# Designing a nanobody against a YhbY family RNA-binding protein

The surface this nanobody covers is a stretch of helix, the loop and strand that follow it, and a neighbouring patch from earlier in the chain. It mixes small alanines with acidic side chains, and belongs to a YhbY family RNA-binding protein from Lacticaseibacillus rhamnosus.

Target sequence: MLTGKQKRYLRSLAMTTKPLIQVGKNGLGDAFVAGVKDAIETRELVKISLLPTADDTPQEVADTLQAAIAGLEVAQIIGRTVIVYKQAEKSEHRRISLEVNAR

Starting nanobody: QVQLQESGGGLVQAGGSLRLSCAASAAVSSFRYVGWYRQAPGKERAAAAAAINGKQRYAADSVKGRFTISRDNAKNTVYLQMNSLKPEDTAVYYCAASYDVNGRDRYWGQGTQVTVSS

Modelled complex:
């Protein structure tokens, strides 16, 4: 579980992170979850935006990803954006998590 | 430290139902994350359904609408109700629990076999 210090660091990074994945009318199926899982393995921090056509709420996106992807943490929900963090499983992919763990 | 033990697996005909149980040595009301995972022959263990704070938040597309997580706090037991079973549901089923909502540092059961015959 992330500490307040670790969350502040992740939120500061998220300010300059472009949305990588969008949620549209097709919702939160296995393809969406797999896309987040693949992206977060190499990036560790992923910003997800909900398109105006999405029927899901930002909280539902966060809950689904947290339940579906072990070790995924919600760093921030702001507006129609969800920022998620996960330490990469492979050590060669760990970049942000090295700094997070040092805090 | 926490022990989880699955039961209720077995052989069932396609279209049938099973209810798996996962008995815990600690209060199940304290788990923030509960997941049911399955491993079919030759495949990696994958989440079938998961709940956060007692509410199901994820089910794989292949089981959505058919599998439901519940709990009985008085019995310290988590359940997986499996309806409309298909041969593709044949797997070893594991319960997992964590005190973290993110499912980190999970405790695992030893698994129970579910076999669905056509």
């Amino acid at each position: 579980m992330l500490t307040g210090k670790q969350k502040r660091y992740l939120r500061s990074l998220a300010m300059t992170t472009k949305p990588l994945i969008q949620v549209g009318k097709n919702g939160l199926g296995d393809a969406f979850v797999a896309g987040v899982k693949d992206a977060i393995e190499t990036r560790e921090l992923v910003k997800i935006s909900l398109l105006p056509t999405a029927d899901d709420t930002p909280q539902e996106v966060a809950d689904t990803l947290q339940a579906a992807i072990a070790g995924l943490e919600v760093a921030q929900i702001i507006g129609r954006t969800v920022i998620v963090y996960k330490q990469a499983e492979k050590s060669e992919h760990r970049r942000i998590s090295l700094e997070v763990n040092a805090r | 430290q926490v022990q989880l033990q699955e039961s209720g697996g077995g052989l069932v005909q396609a279209g049938g139902s099973l209810r798996l149980s996962c008995a815990a040595s600690a209060a199940v009301s304290s788990f923030r994350y509960v997941g049911w995972y399955r491993q079919a022959p030759g495949k990696e263990r994958a989440a079938a359904a998961a709940a956060i704070n007692g509410k199901q938040r994820y089910a794989a597309d292949s089981v959505k609408g058919r599998f439901t997580i519940s709990r009985d706090n008085a019995k310290n037991t988590v359940y997986l109700q499996m309806n409309s079973l298909k041969p593709e549901d044949t797997a070893v089923y594991y319960c997992a629990a964590s005190y973290d909502v993110n499912g980190r540092d999970r405790y695992w059961g030893q698994g129970t076999q579910v076999t669905v015959s056509s």

At the start, the binder's CDR1 and CDR2 loops lie against the target helix from Asp63 to Ala68, while CDR3 reaches target Gly71 and Glu73. Numbering is sequential along each chain, with no antibody scheme. Every structure and outcome here is a computational prediction, untested in the lab. Each candidate is compared with the working design, the best one so far.

1. What does D100I+R106W do in CDR3? It is predicted to be very harmful. The binder's Asp100 only grazes target Met1, as Arg106 does target Ala70, yet the candidate has no reliable placement on the target. Such faint contacts don't explain the result, and neither change can be blamed alone.

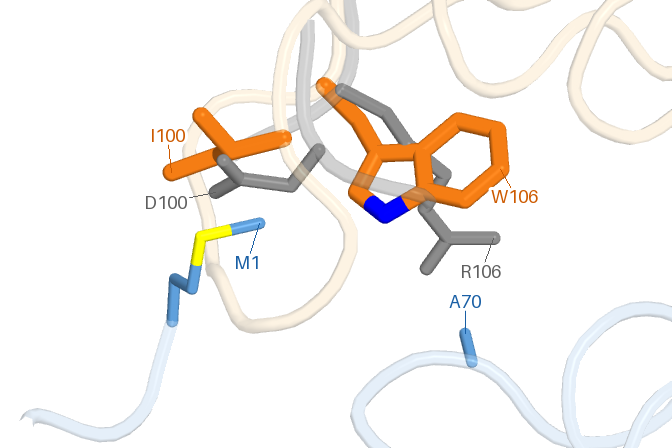
D100I+R106W laid onto the earlier design's pose near target Met1 and Ala70, with old side chains gray, new ones orange and target residues blue. Each close-up shows one of several predicted models, with close polar atoms joined by dashes; only those that persist from model to model count as bonds in the text.

2. How does V101R, also in CDR3, fare? It ranks better and becomes the working design. Valine simply rests against target Gln66. Arginine keeps that packing, adds a hydrogen bond to Gln66 and forms a salt bridge with target Asp63. A long, positively charged side chain seems to suit this acidic part of the helix.

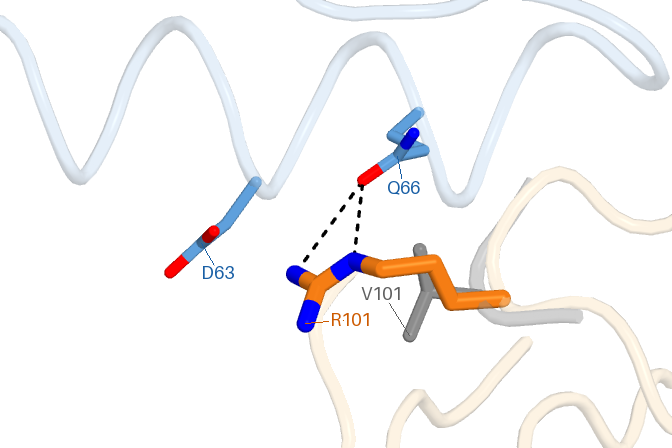
V101R with target Asp63 and Gln66.

3. What happens with Y58D in CDR2? The predicted effect is strongly negative. The binder's Tyr58 covers target Ala67 and Ala68 and hydrogen-bonds to target Asp30, whereas aspartate leaves the binding mode uncertain. Losing the ring probably uncovers the alanines, and the new negative charge may repel Asp30.

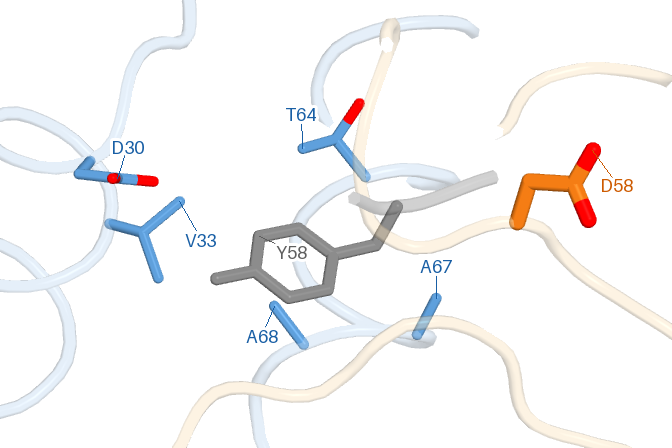
Y58D near target Asp30, Ala67 and Ala68.

4. What comes of N102W in CDR3? This candidate ranks far worse. The binder's Asn102 lies against target Gln66 and Gly71, makes a backbone-to-backbone hydrogen bond with Gly71, and hydrogen-bonds to target Glu73. With tryptophan, no convincing complex emerges. The large ring is probably a poor substitute for a compact polar amide.

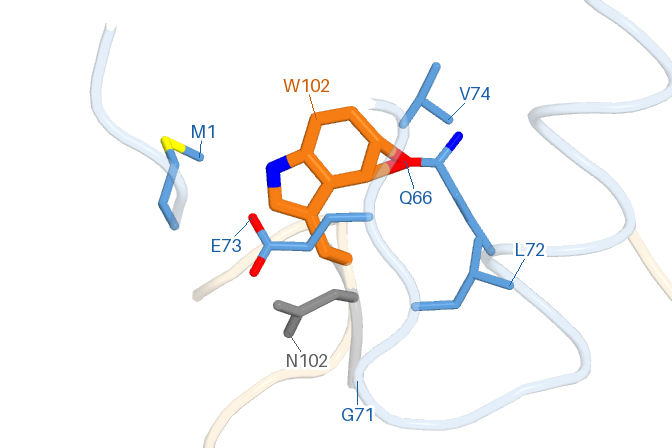
N102W among target Gln66, Gly71 and Glu73.

5. Does I52L, a swap of isomers in CDR2, matter? It is predicted to be helpful, and joins V101R in the working design. Isoleucine contacts target Gln66 and Ala67, and leucine reaches Asp63 as well, perhaps because it branches farther from the backbone. The gain comes even though binder Asp100 now sits near the similarly charged target Glu73.

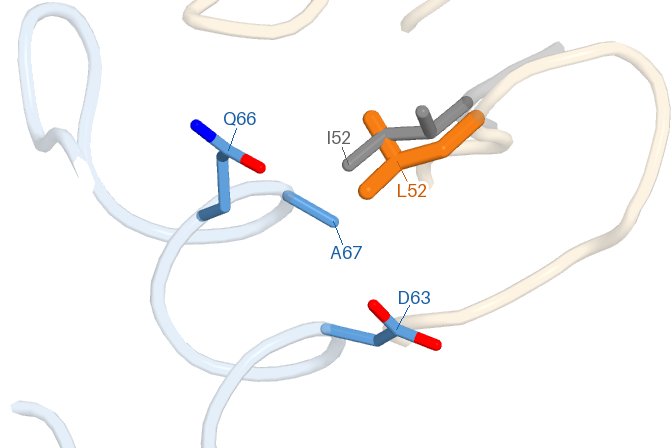
I52L beside target Asp63, Gln66 and Ala67.

6. What if R101Y puts an aromatic ring in CDR3? The candidate ranks worse. Tyrosine packs against target Met1 and Gln66, but gives up arginine's salt bridge to Asp63 and hydrogen bond to Gln66. Binder Asp100 is no longer close to target Glu73, yet that relief and the new packing apparently cannot replace the polar contacts.

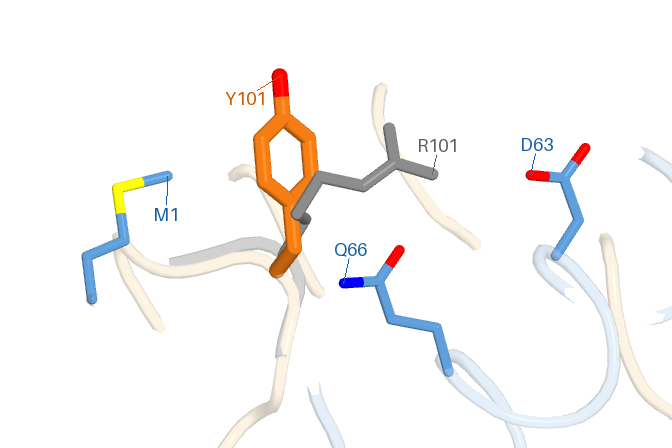
R101Y with target Met1, Asp63 and Gln66.

7. How does R57G+R104K, spanning CDR2 and CDR3, turn out? It is predicted to be very harmful. The binder's Arg57 forms a salt bridge with target Asp63 and a backbone hydrogen bond to Thr64, while Arg104 leans on target Gly71. The candidate cannot be placed with confidence. Removing the salt bridge is a plausible cause, though the two changes aren't separated.

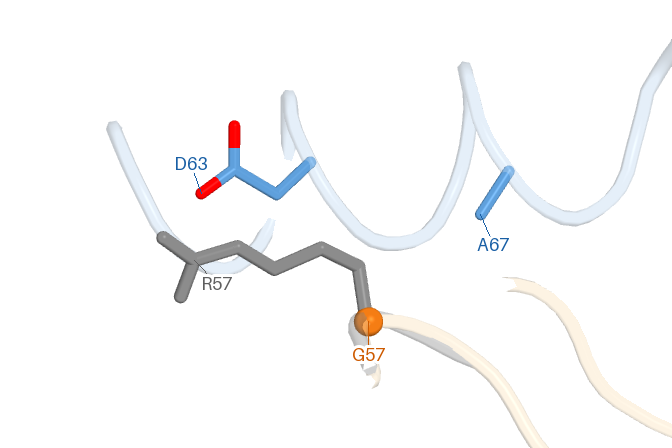
R57G near target Asp63 and Ala67.

8. What follows from L52I+G103M? The predicted effect is strongly negative. Back as isoleucine, binder position 52 touches only target Ala67. In CDR3, methionine meets target Gln66, where Gly103 just brushed Ala70. The nanobody shifts, bringing its Arg106 against Ala70 and breaking Arg101's polar bonds to the helix. That movement may explain the drop, but cannot be pinned on one change.

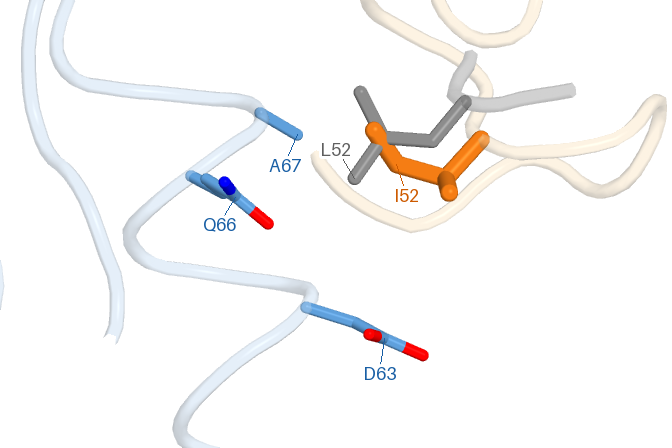
L52I with target Asp63, Gln66 and Ala67.

9. What does G103L do by itself? It ranks far worse. The binder's Gly103 makes only glancing contact with target Ala70, but leucine leaves no dependable pose. Lost contacts don't account for this. One possibility is that a purely hydrophobic side chain sits poorly by the end of the target helix, where backbone oxygens tend to be exposed.

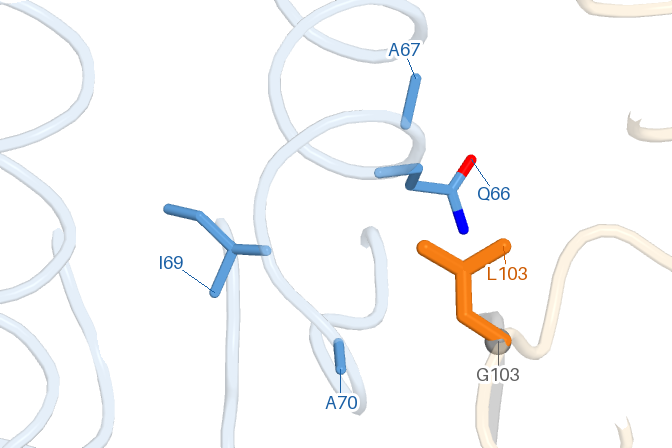
G103L beside target Gln66, Ala67, Ile69 and Ala70.

10. Where does R101K+R104H, a pair of CDR3 changes, land? It is predicted to be harmful. His104 keeps the packing on target Gly71 and adds a hydrogen bond to Glu73. Lys101, however, scarcely reaches target Gln66 and has no salt bridge to Asp63, while binder Asn102 trades its Gly71 packing for a hydrogen bond to Gln66. Charge alone may be insufficient at 101, although the second change clouds that reading.

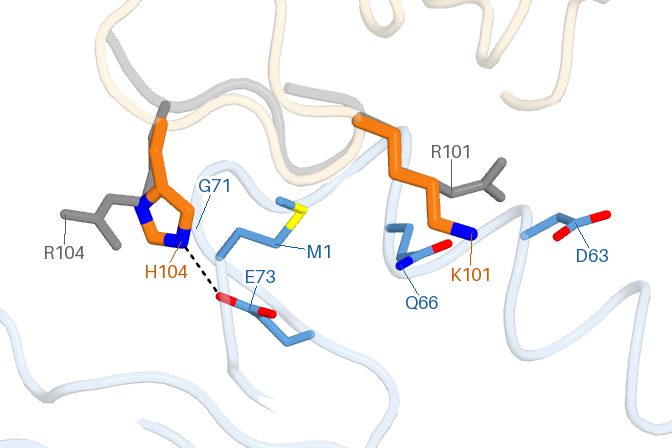
R101K+R104H with target Asp63, Gln66, Gly71 and Glu73.

11. How about A50M in CDR2? The predicted effect is large and negative. Like alanine, methionine touches only target Ala67. Elsewhere, binder Arg101 stops packing against target Gln66, and Asn102 picks up a hydrogen bond to it. Extra bulk may unsettle the neighbours, but these modest differences don't explain so large a fall.

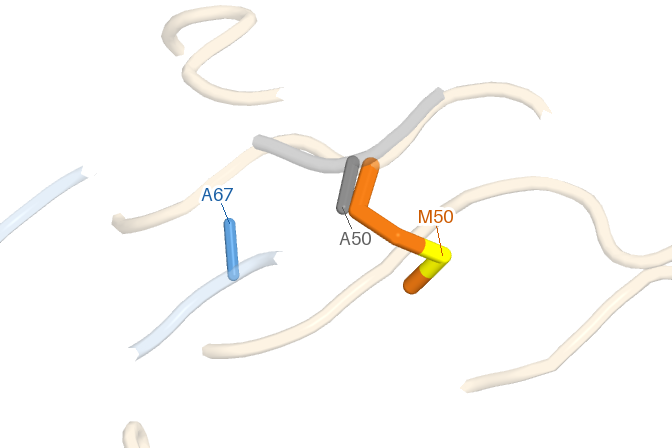
A50M next to target Ala67.

12. What does N102H bring to CDR3? The candidate ranks far worse. Histidine preserves the backbone bond to target Gly71, hydrogen-bonds to Gln66 and packs on Gln66, Leu72 and Glu73. Asparagine's hydrogen bond to Glu73 is gone, though, and binder Leu52 and Arg101 each lose some packing on the helix. The ring seems to fit at its neighbours' expense.

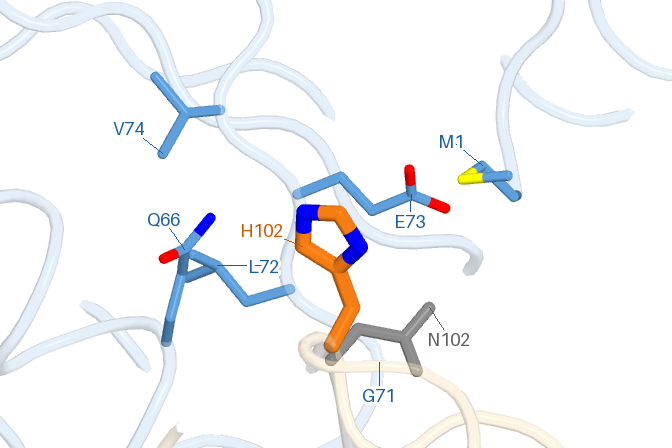
N102H among target Gln66, Gly71, Leu72 and Glu73.

13. And a flexible side chain there, with N102M? This is predicted to be very harmful. Methionine retains the backbone bond to target Gly71 and contacts Met1, Gln66 and Glu73, but its side chain cannot donate a hydrogen bond to Glu73. Binder Tyr58 also loses its bond to target Asp30. Packing appears to be no replacement for asparagine's polar contact.

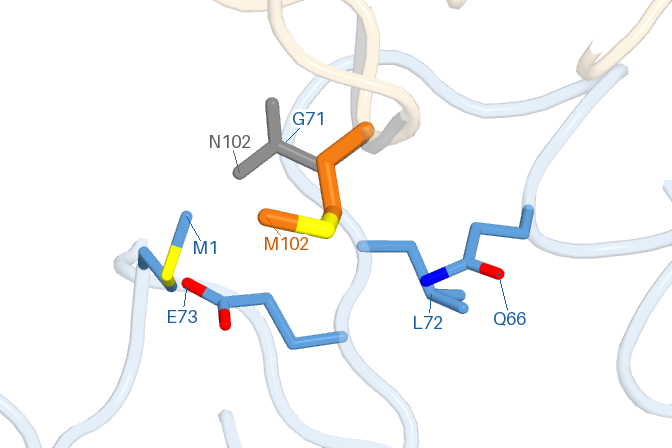
N102M with target Met1, Gln66, Gly71 and Glu73.

14. What is the effect of L52V+Y58N in CDR2? It is predicted to be strongly negative. Between them, binder Leu52 and Tyr58 cover target Asp63, Gln66, Ala67 and Ala68. With both shortened, the nanobody's position becomes uncertain. Poorer coverage of the helix is a likely reason, though each change's share is unknown.

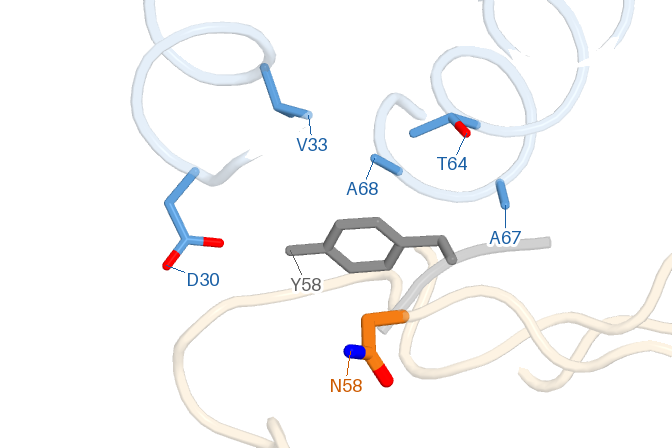
Y58N near target Asp30, Ala67 and Ala68.

15. How does Y58W compare? It is predicted to be harmless, ranking about the same, and the working design keeps tyrosine. Tryptophan lies on target Thr64 and Ala68, giving up Ala67 and the hydrogen bond to Asp30. Binder Tyr33 also comes off Ala67. Set beside Y58D, this suggests that aromatic packing matters more here than that particular hydrogen bond.

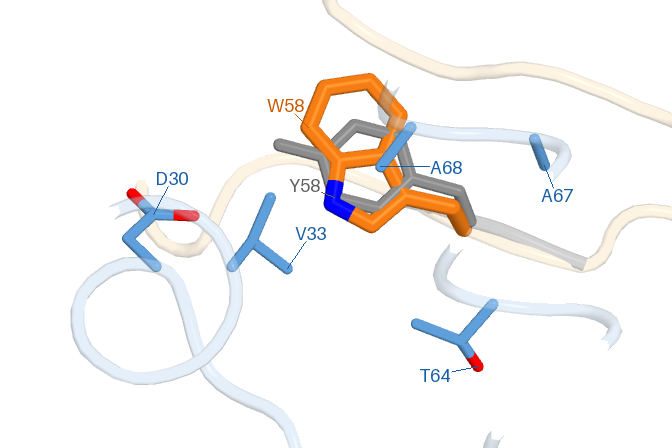
Y58W with target Asp30, Thr64, Ala67 and Ala68.

16. What happens when Y33I+R101Y alters CDR1 and CDR3 together? The pair ranks far worse. In the working design, Tyr33 rests on target Ala67 and Arg101 bonds to target Asp63 and Gln66. The candidate yields no trustworthy complex. Since R101Y alone costs less, losing the ring at 33 probably adds to the damage.

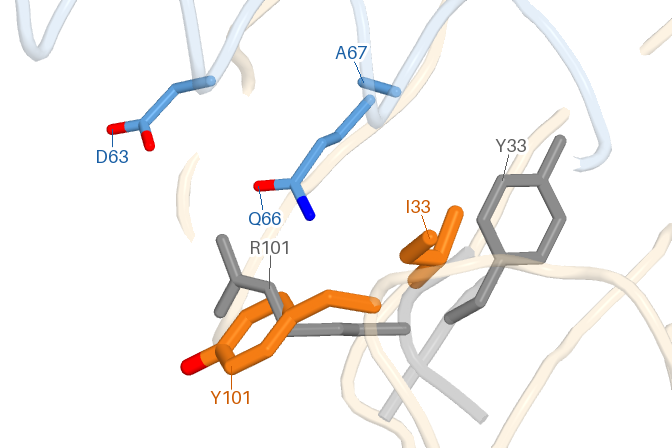
Y33I+R101Y beside target Asp63, Gln66 and Ala67.

17. How does CDR3 respond to N102I+G103M? The predicted effect is sharply negative. Binder Asn102 links to target Gly71 and Glu73, with Gly103 skimming Ala70, but the hydrophobic pair leaves the docking unresolved. Losing the amide would fit the other results at 102, although Met103 may also contribute.

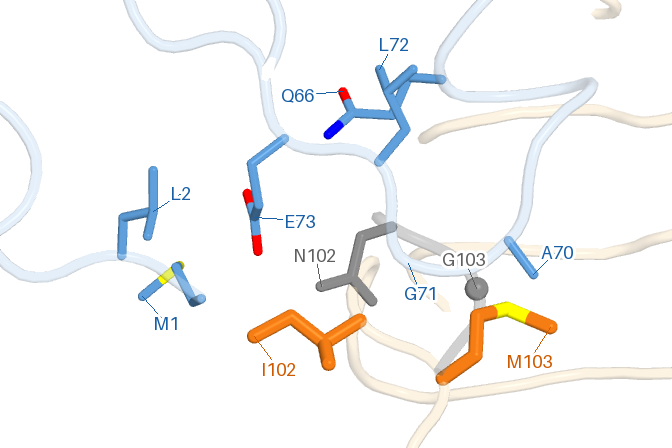
N102I+G103M laid onto the earlier design's pose near target Ala70, Gly71 and Glu73.

18. What does L52Y do in CDR2? It ranks far worse. Leucine nestles against target Asp63, Gln66 and Ala67, while tyrosine gives no reliable binding mode. The long, rigid ring may be too large for a spot so close to the helix.

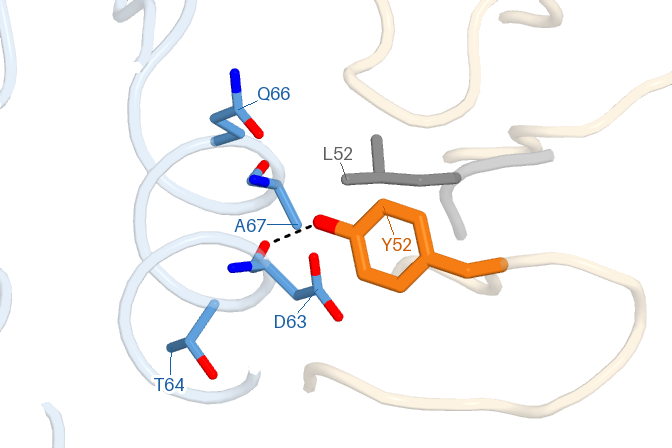
L52Y with target Asp63, Thr64, Gln66 and Ala67.

19. What comes of G103H+R104M in CDR3? The predicted effect is positive, and both changes enter the working design. Where glycine hardly met the target, His103 packs on Ala70 and hydrogen-bonds to the backbone of Gln66 and Ala67. Met104 keeps arginine's contact with target Gly71 and adds Ala70. Histidine may satisfy backbone oxygens at the helix end as leucine cannot, but neither change is tested alone.

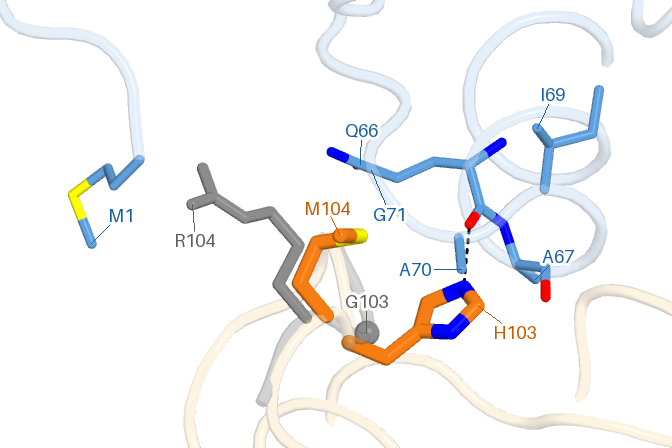
G103H+R104M among target Gln66, Ala67, Ala70 and Gly71.

The best design overall carries I52L+V101R+G103H+R104M and ranks far better than the starting nanobody.

Final sequence: QVQLQESGGGLVQAGGSLRLSCAASAAVSSFRYVGWYRQAPGKERAAAAAALNGKQRYAADSVKGRFTISRDNAKNTVYLQMNSLKPEDTAVYYCAASYDRNHMDRYWGQGTQVTVSS

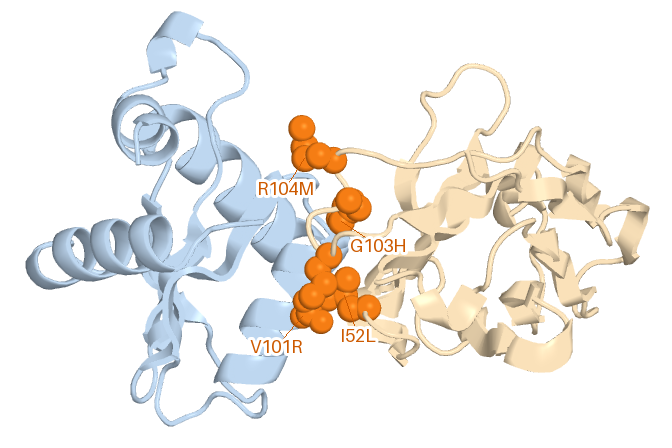
The final complex, with the target pale blue, the binder pale orange and side chains that differ from the start as orange spheres.

## What this target wants from a binder

Along the target helix, the predictions favor closely fitted packing around Ala67 and Ala68: on the binder, leucine at 52, a small alanine at 50, tyrosine or tryptophan at 58, and probably tyrosine at 33. They favor meeting target Asp63 with arginine at 101, which also bonds to Gln66. Binder Arg57 seems to help there too, though it is changed only in a pair. The framework's Asp61 contacts target Gly29 and Asp30 but is never varied.

Where the helix ends, the predictions favor precise hydrogen bonding. Binder Asn102, linked to target Gly71 and Glu73, outranks every replacement tried. His103 and Met104 are favored as a pair, bonding to the target backbone and covering Ala70 and Gly71.

The changes to avoid, on these predictions, are extra bulk at 50, an aromatic ring at 52, a short acidic residue at 58, leucine at 103, and giving up Arg101 or Asn102 in return for more packing.